Tuning a minibinder against a bacterial DUF2267 domain-containing protein

The target, a DUF2267 domain-containing protein: MQQDQFIKQVQNRAHLPSRGDAEVATRAVLETLAERLAGNEAFQAAAQLPKGLAAYLQHEYAGTATKYTLDEFFQMVSQREGVELPQAVDHTRVVIEVLGEAISQGEINDIKVQLPPEFDAIFAGSQGEMKVKA

The starting binder, 84 residues long: MSAEELLARMREAGERGDLLAFARAAWYLADALVEEGDLELAERAYEEFKRLVEERFPGKPFLLKVHSSEYEEVRRRIEERRAQ

Modelled complex:
């Protein structure tokens, strides 16, 4: 999936008024996710993405395995994006859904297994599976 | 569900190569081990986890990294409960 297609999918699914808003949401979610993962896995996911999106997974604090709880994860997205918490939750789910369509199922599963079960909430209706069109 | 039952579930999922079921059982098992306070079972569970990762998921060494940190936390929490 190309970068413009990814951002357009986020914009449409999250009902965002501009591509700029969708890009900020995408950056906030992917940067926060990268911090929650072990560095090797963030880089493996980045290898399947266009360079602009890959950069968000490879940002300065990627791979630190920061042990965010689910609530702390959403709070960090909210802070980075500059939106209220309900919007951050919605945008997280949307970005993760589009990510699951852009990278392999094997890589999404590797991400899932690193996260405590409460993080199933970011994988939109999945009880251990991504909602992906493989 | 008891820690022994969760260990059995983790083993069964790992033997059949079901990565997601294996990881989920391992996460729930860690919580159950702290609740029951059984250090001997915690050690056996981690050794069984390592064996299954090495035998059934050799391409996923990150599983050991993530869960070795969790096992050390389980030990620490059980030891804290025993000291109280």
């Amino acid at each position: 999936m190309q970068q413009d297609q990814f951002i357009k999918q986020v914009q449409n699914r999250a009902h965002l008024p501009s591509r700029g808003d969708a890009e900020v949401a995408t950056r906030a979610v992917l940067e926060t996710l990268a911090e929650r993962l072990a560095g090797n896995e963030a880089f493996q996911a980045a290898a399947q993405l266009p360079k602009g999106l890959a950069a968000y997974l490879q940002h300065e604090y990627a791979g630190t395995a920061t042990k965010y709880t689910l609530d702390e994860f959403f709070q960090m997205v909210s802070q980075r994006e500059g939106v209220e918490l309900p919007q951050a939750v919605d945008h997280t789910r949307v970005v993760i859904e589009v990510l699951g369509e852009a990278i392999s199922q094997g890589e999404i599963n590797d991400i899932k297994v690193q996260l405590p079960p409460e993080f199933d909430a970011i994988f939109a209706g999945s009880q251990g599976e991504m909602k992906v069109k493989a | 569900m008891s820690a022994e039952e969760l260990l059995a579930r983790m083993r069964e999922a790992g033997e059949r190569g079901d990565l997601l079921a294996f990881a989920r059982a391992a996460w729930y098992l860690a919580d159950a081990l702290v609740e029951e306070g059984d250090l001997e079972l915690a050690e056996r569970a981690y050794e069984e986890f390592k064996r299954l990762v090495e035998e059934r998921f050799p391409g996923k060494p990150f599983l050991l990294k993530v869960h070795s940190s969790e096992y050390e936390e389980v030990r620490r929490r059980i030891e804290e409960r025993r000291a109280q």

The site centres on the target's stretch from Asn109 to Asp120, where nonpolar Val113, Leu115, Pro116 and Pro117 lie between charged residues. The binder meets it with helices 2 and 4, and helix 4 also reaches target Lys67. All structures and outcomes here are computed predictions, not measurements. Each step applies swaps to the incumbent, the best binder so far.

Step 1. The predicted outcome of Arg24→Gln with Phe62→Pro is a loss of binding. Arg24, on helix 2, forms a salt bridge with target Asp120, while Phe62, on helix 4, rests against target Asp110, Val113 and Gln114. The variant cannot be placed reliably, so its contacts are unknown. Losing the charge, losing the ring or straining the helix could each contribute.

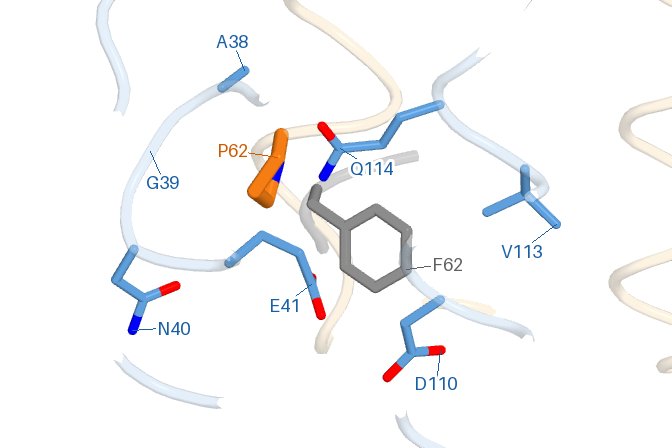
Phe62→Pro, with the old side chain gray, the new one orange, and target residues including Asp110, Val113 and Gln114 blue. In every panel, a dashed line is a polar contact in that particular model; the text follows the consensus of the predictions, so the two can differ.

Step 2. Here's my read on Arg24→Gln with Ser69→Pro: probably no real difference in predicted affinity, so the incumbent stays. Gln24 only grazes target Asp120, Pro69 gives up serine's hydrogen bond to target Lys67, and the binder shifts position. Both polar links look dispensable here, which casts suspicion on Pro62 in step 1.

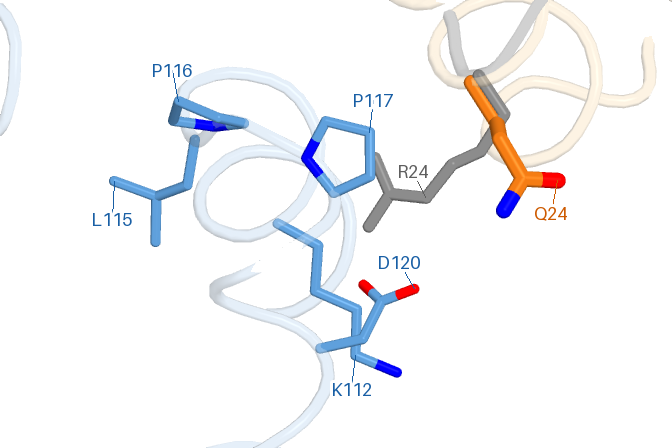
Arg24→Gln beside target Leu115, Pro117 and Asp120.

Step 3. With Leu20→Pro and Ala23→Leu, binding is expected to fall sharply. In the incumbent's helix 2, Leu20 leans on target Asn109 and Lys112, and Ala23 sits against target Val113. No trustworthy arrangement emerges for the variant. Proline may distort the helix, or leucine may be too bulky for alanine's spot.

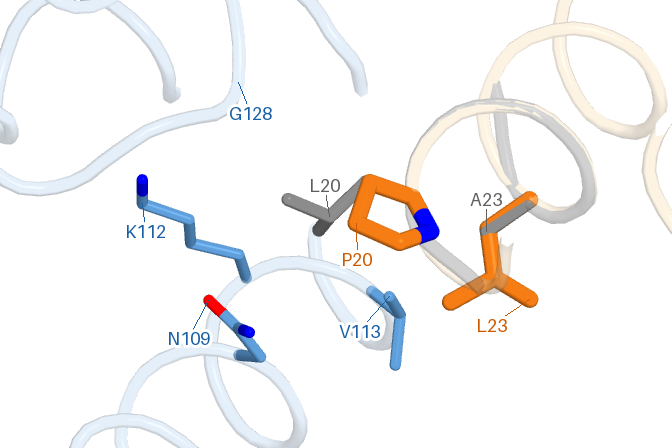
Leu20→Pro and Ala23→Leu, laid onto the earlier pose, near target Asn109, Lys112 and Val113.

Step 4. The binding call for Leu33→Ala with His67→Phe is a large predicted gain, and both swaps are kept. Binder position 33 has no lasting target contact either way, and position 67 just brushes target Val113 with either ring, so their own contacts don't explain it. Elsewhere, binder Arg24 gains a hydrogen bond to the backbone of target Leu115, and binder Trp27 gains contact with target Gln114. Internal repacking may seat helix 2 better.

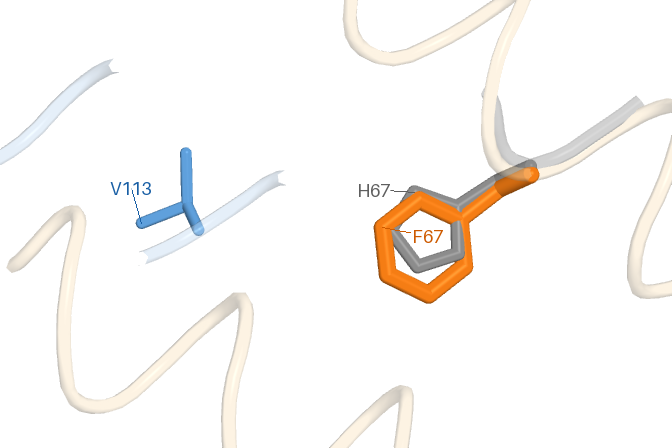
His67→Phe beside target Val113.

Step 5. The outcome of Trp27→Asn with Phe67→Val is a large loss of modelled binding. Trp27, on helix 2, lies along target Gln114 through Pro117 and hydrogen-bonds to the backbone of target Val113 and Leu115. The variant finds no dependable placement. Asparagine probably cannot cover that surface, though shrinking binder position 67 may also hurt.

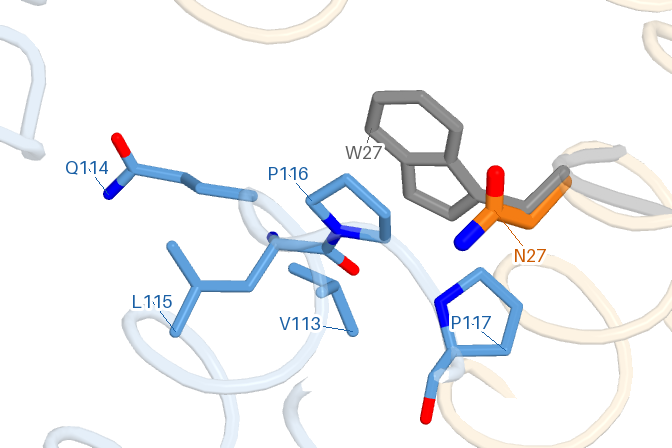
Trp27→Asn, laid onto the earlier pose, with target Val113 through Pro117.

Step 6. My read on Phe62→Trp alone: probably a loss in predicted affinity. Both rings touch target Asp110, Val113 and Gln114, but tryptophan lacks the incumbent's contact with target Glu41. I infer that a bigger aromatic fits this largely polar corner less well.

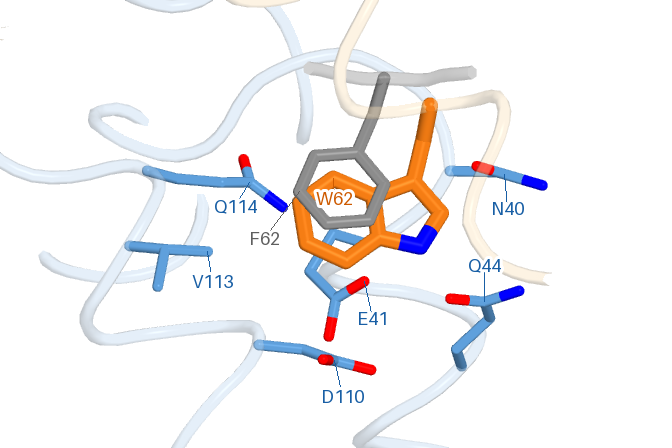
Phe62→Trp among target Glu41, Asp110, Val113 and Gln114.

Step 7. With Leu20→Glu and Arg24→Gly, binding is expected to stay level, and the incumbent is unchanged. Glu20 trades leucine's contact with target Asn109 for a salt bridge to target Lys112. Gly24 gives up all of arginine's contacts, including the bridge to target Asp120. Either the new charge pair compensates or, as step 2 suggests, Arg24 contributes little.

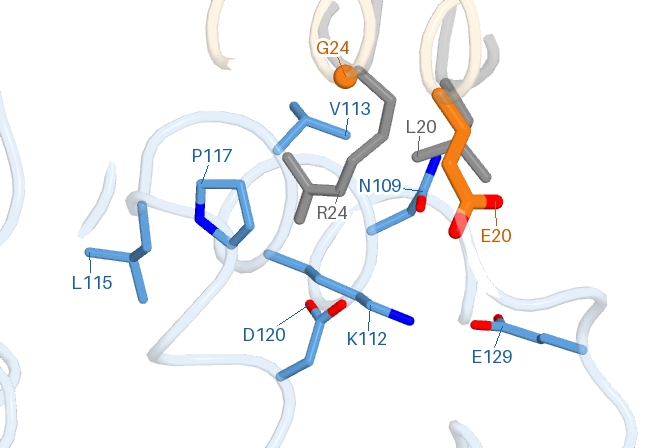
Leu20→Glu and Arg24→Gly with target Asn109, Lys112 and Asp120.

Step 8. The binding call for Phe62→Asn is a predicted gain, making a new incumbent. Asn62 leaves the ring's contacts with target Asp110, Val113 and Gln114. It instead nestles against target Gly39 and hydrogen-bonds to target Asn40, backbone included, and Glu41. Binder Lys60 also settles against target Asp110. This single swap earns the credit, plausibly because a small amide can donate and accept hydrogen bonds where a phenyl ring offers only surface.

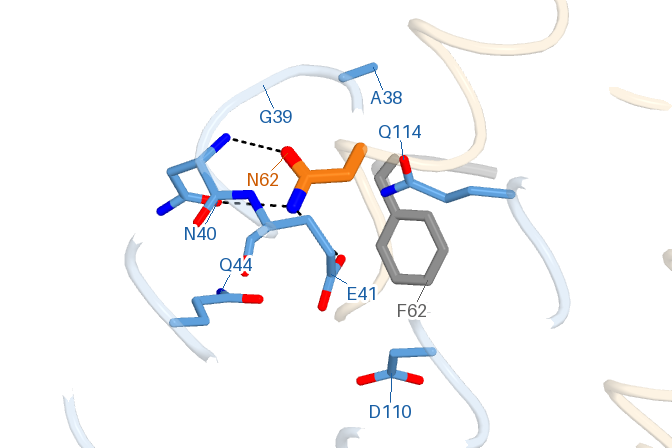
Phe62→Asn near target Gly39, Asn40 and Glu41.

Step 9. The computed outcome of Tyr28→Leu with Asn62→Pro is a large loss of binding. Tyr28, on helix 2, lies against target Pro117, which Leu28 hardly reaches. Pro62 loses asparagine's hydrogen bonds and only skims target Glu41 and Gln114. Both helices lose contact at once, so I can't divide the blame.

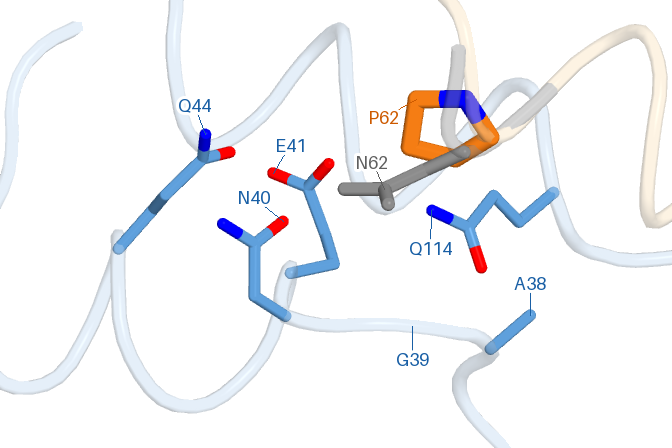
Asn62→Pro near target Asn40, Glu41 and Gln114.

Step 10. Here's my read on Ala30→Gly with Glu73→Asp: probably a gain in predicted affinity, and both carry forward. Binder position 30 has no persistent target contact before or after. On helix 4, Glu73 scarcely meets target Lys67, whereas Asp73 forms a salt bridge with it. The shorter side chain may position the charge better, though the glycine could contribute indirectly.

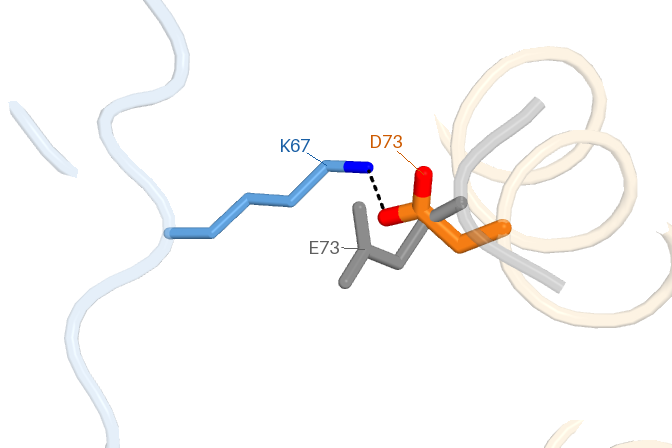
Glu73→Asp beside target Lys67.

Step 11. Once Trp27→Gln and Asn62→Gln are in, binding is expected to drop far below the incumbent's. The variant has no reliable docking to inspect. Glutamine lacks the broad ring that covers target Gln114 through Pro117, and at binder position 62 its extra length may spoil the hydrogen bonds to target Asn40 and Glu41.

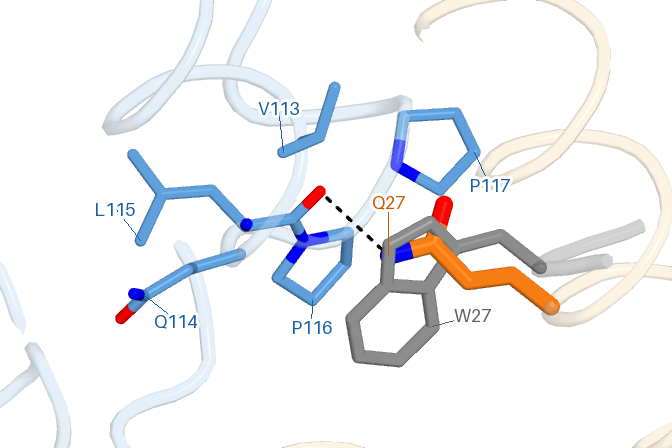
Trp27→Gln with target Val113 through Pro117.

Step 12. The binding call for Trp27→Tyr with Val66→Ile is a predicted loss. Tyr27 covers the same target stretch, but hydrogen-bonds to the backbone of Gln114 instead of Val113 and Leu115. Ile66, on helix 4, keeps valine's contact with target Gln114 and adds target Ala38. Despite other added contacts, binder Asp73 loses its bridge to target Lys67. The extra packing apparently doesn't make up for the altered polar links.

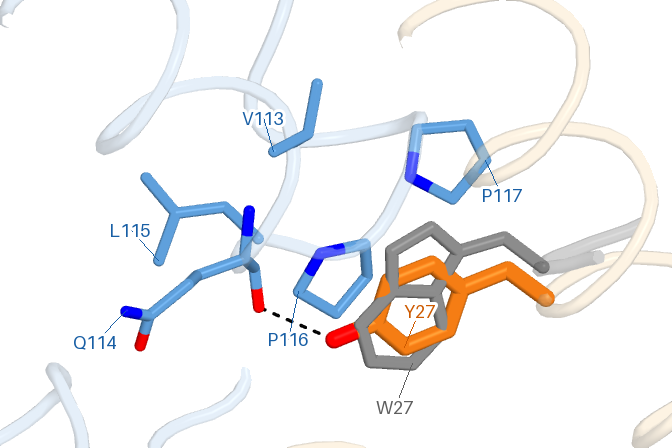
Trp27→Tyr with target Val113 through Pro117.

Step 13. The outcome of Trp27→Tyr with Ser69→Ile is a loss of predicted binding. Tyr27 switches backbone partners as before, and Ile69 replaces hydrogen bonding to target Lys67 with simple packing. Tyrosine is common to both losses, which suggests that tryptophan suits this backbone better, although neither step isolates it.

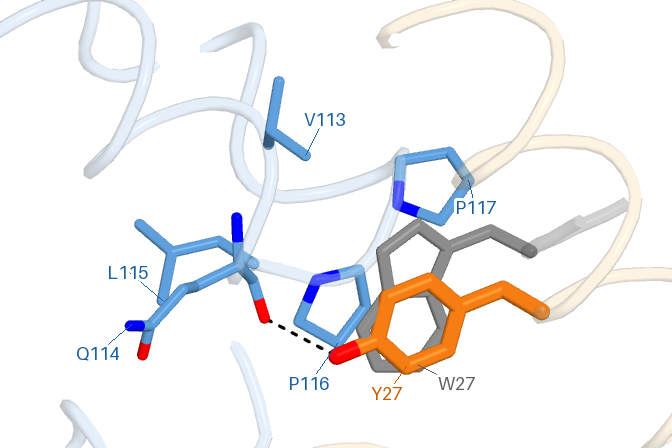
Trp27→Tyr beside target Val113, Gln114, Leu115 and Pro117.

Step 14. My read on Leu19→Ala with Asp73→Pro: probably a large loss in modelled affinity. Leu19, on helix 2, presses against target Val113, while alanine almost falls short of it. Pro73 drops the salt bridge to target Lys67 and may bend helix 4. Either swap could be costly.

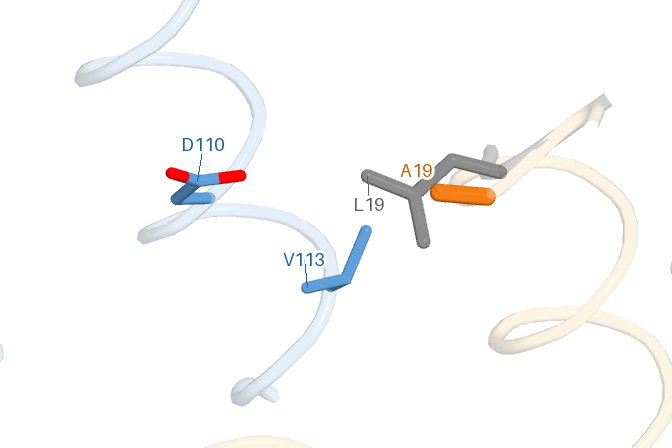
Leu19→Ala near target Asp110 and Val113.

Step 15. With Tyr28→His and Leu63→Asn, binding is expected to decrease steeply. His28 still meets target Pro117. On helix 4, Leu63's contact with target Val113 dwindles to a light touch from asparagine, and binder Trp27 loses contact with target Gln114. I suspect the lost nonpolar cover over Val113, but histidine isn't cleared.

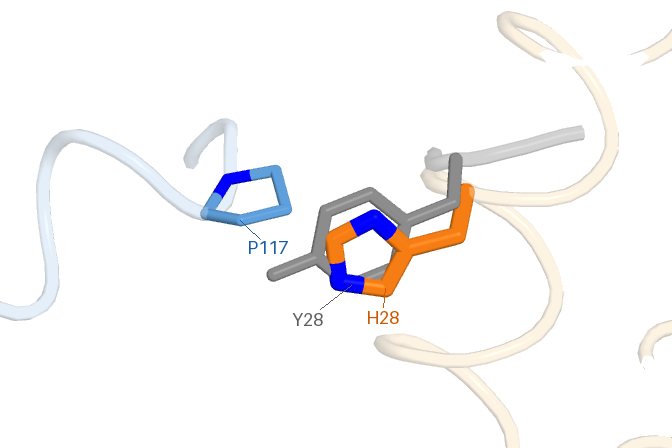
Tyr28→His beside target Pro117.

Step 16. The binding call for Lys60→Gln with Lys65→Ala is a computed loss. Lys60, in a binder loop, forms a salt bridge with target Asp110, which glutamine reduces to a hydrogen bond. Ala65 loses lysine's contact with target Ala38. Positive charge likely helps beside that aspartate, though the swaps aren't separated.

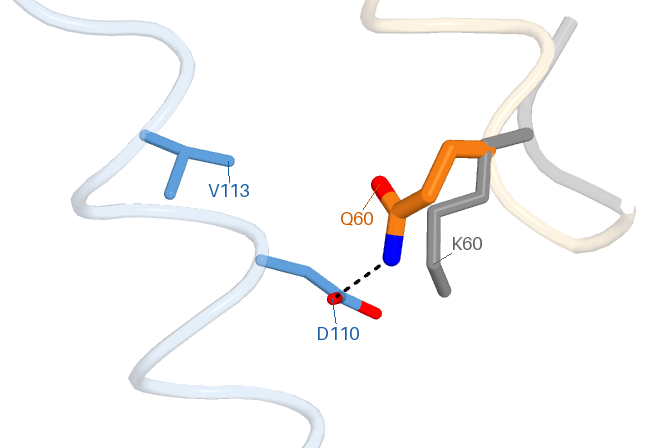
Lys60→Gln near target Asp110 and Val113.

Step 17. The predicted outcome of Leu19→Ile with Val66→Arg is a loss of binding. Ile19 retains contact with target Val113. Arg66 keeps valine's contact with target Gln114 and adds hydrogen bonds to the backbone of target Arg36 and Gln114, but brings its positive charge close to that of Arg36. Repulsion may outweigh the new bonds, or isoleucine's branching may fit less well.

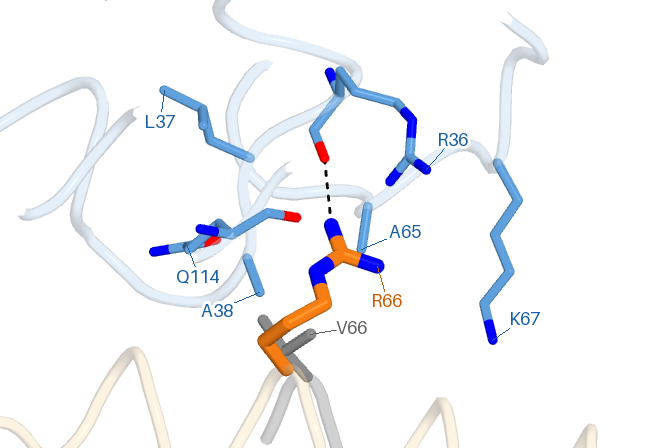
Val66→Arg among target Arg36, Ala38 and Gln114.

The best design overall is the incumbent from step 10, carrying Ala30→Gly, Leu33→Ala, Phe62→Asn, His67→Phe and Glu73→Asp. It is predicted to bind far better than the start, and its interface is modelled with confidence.

Its sequence: MSAEELLARMREAGERGDLLAFARAAWYLGDAAVEEGDLELAERAYEEFKRLVEERFPGKPNLLKVFSSEYEDVRRRIEERRAQ

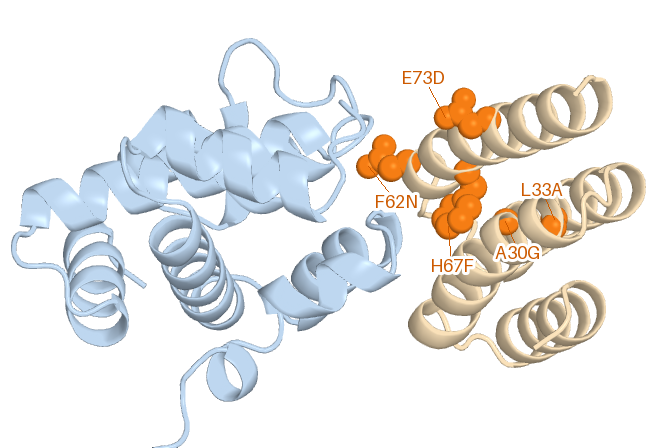
The whole final complex, target pale blue and binder pale orange, with side chains that differ from the start as orange spheres.

For this target, the predictions favor a nonpolar centre with well-placed polar edges. In the centre, that means binder Trp27 along target Val113 through Pro117, binder Leu19, Ala23 and Leu63 around target Val113, and binder Tyr28 against target Pro117. At the edges, they favor binder Asn62 facing target Asn40 and Glu41, Lys60 opposite target Asp110, and Asp73 opposite target Lys67. Binder Ala33 and Phe67 help as a pair with little direct contact, while Arg24 looks replaceable despite its salt bridge.

Most of this rests on paired swaps, so the preference for asparagine over aromatics at binder position 62 is the cleanest lesson. The predictions also argue against replacing Trp27, putting smaller or polar residues in place of the leucines around target Val113, and bringing positive charge near target Arg36. Proline in the contacting helices is best avoided too, since every such variant except the one at binder position 69 is predicted to bind worse.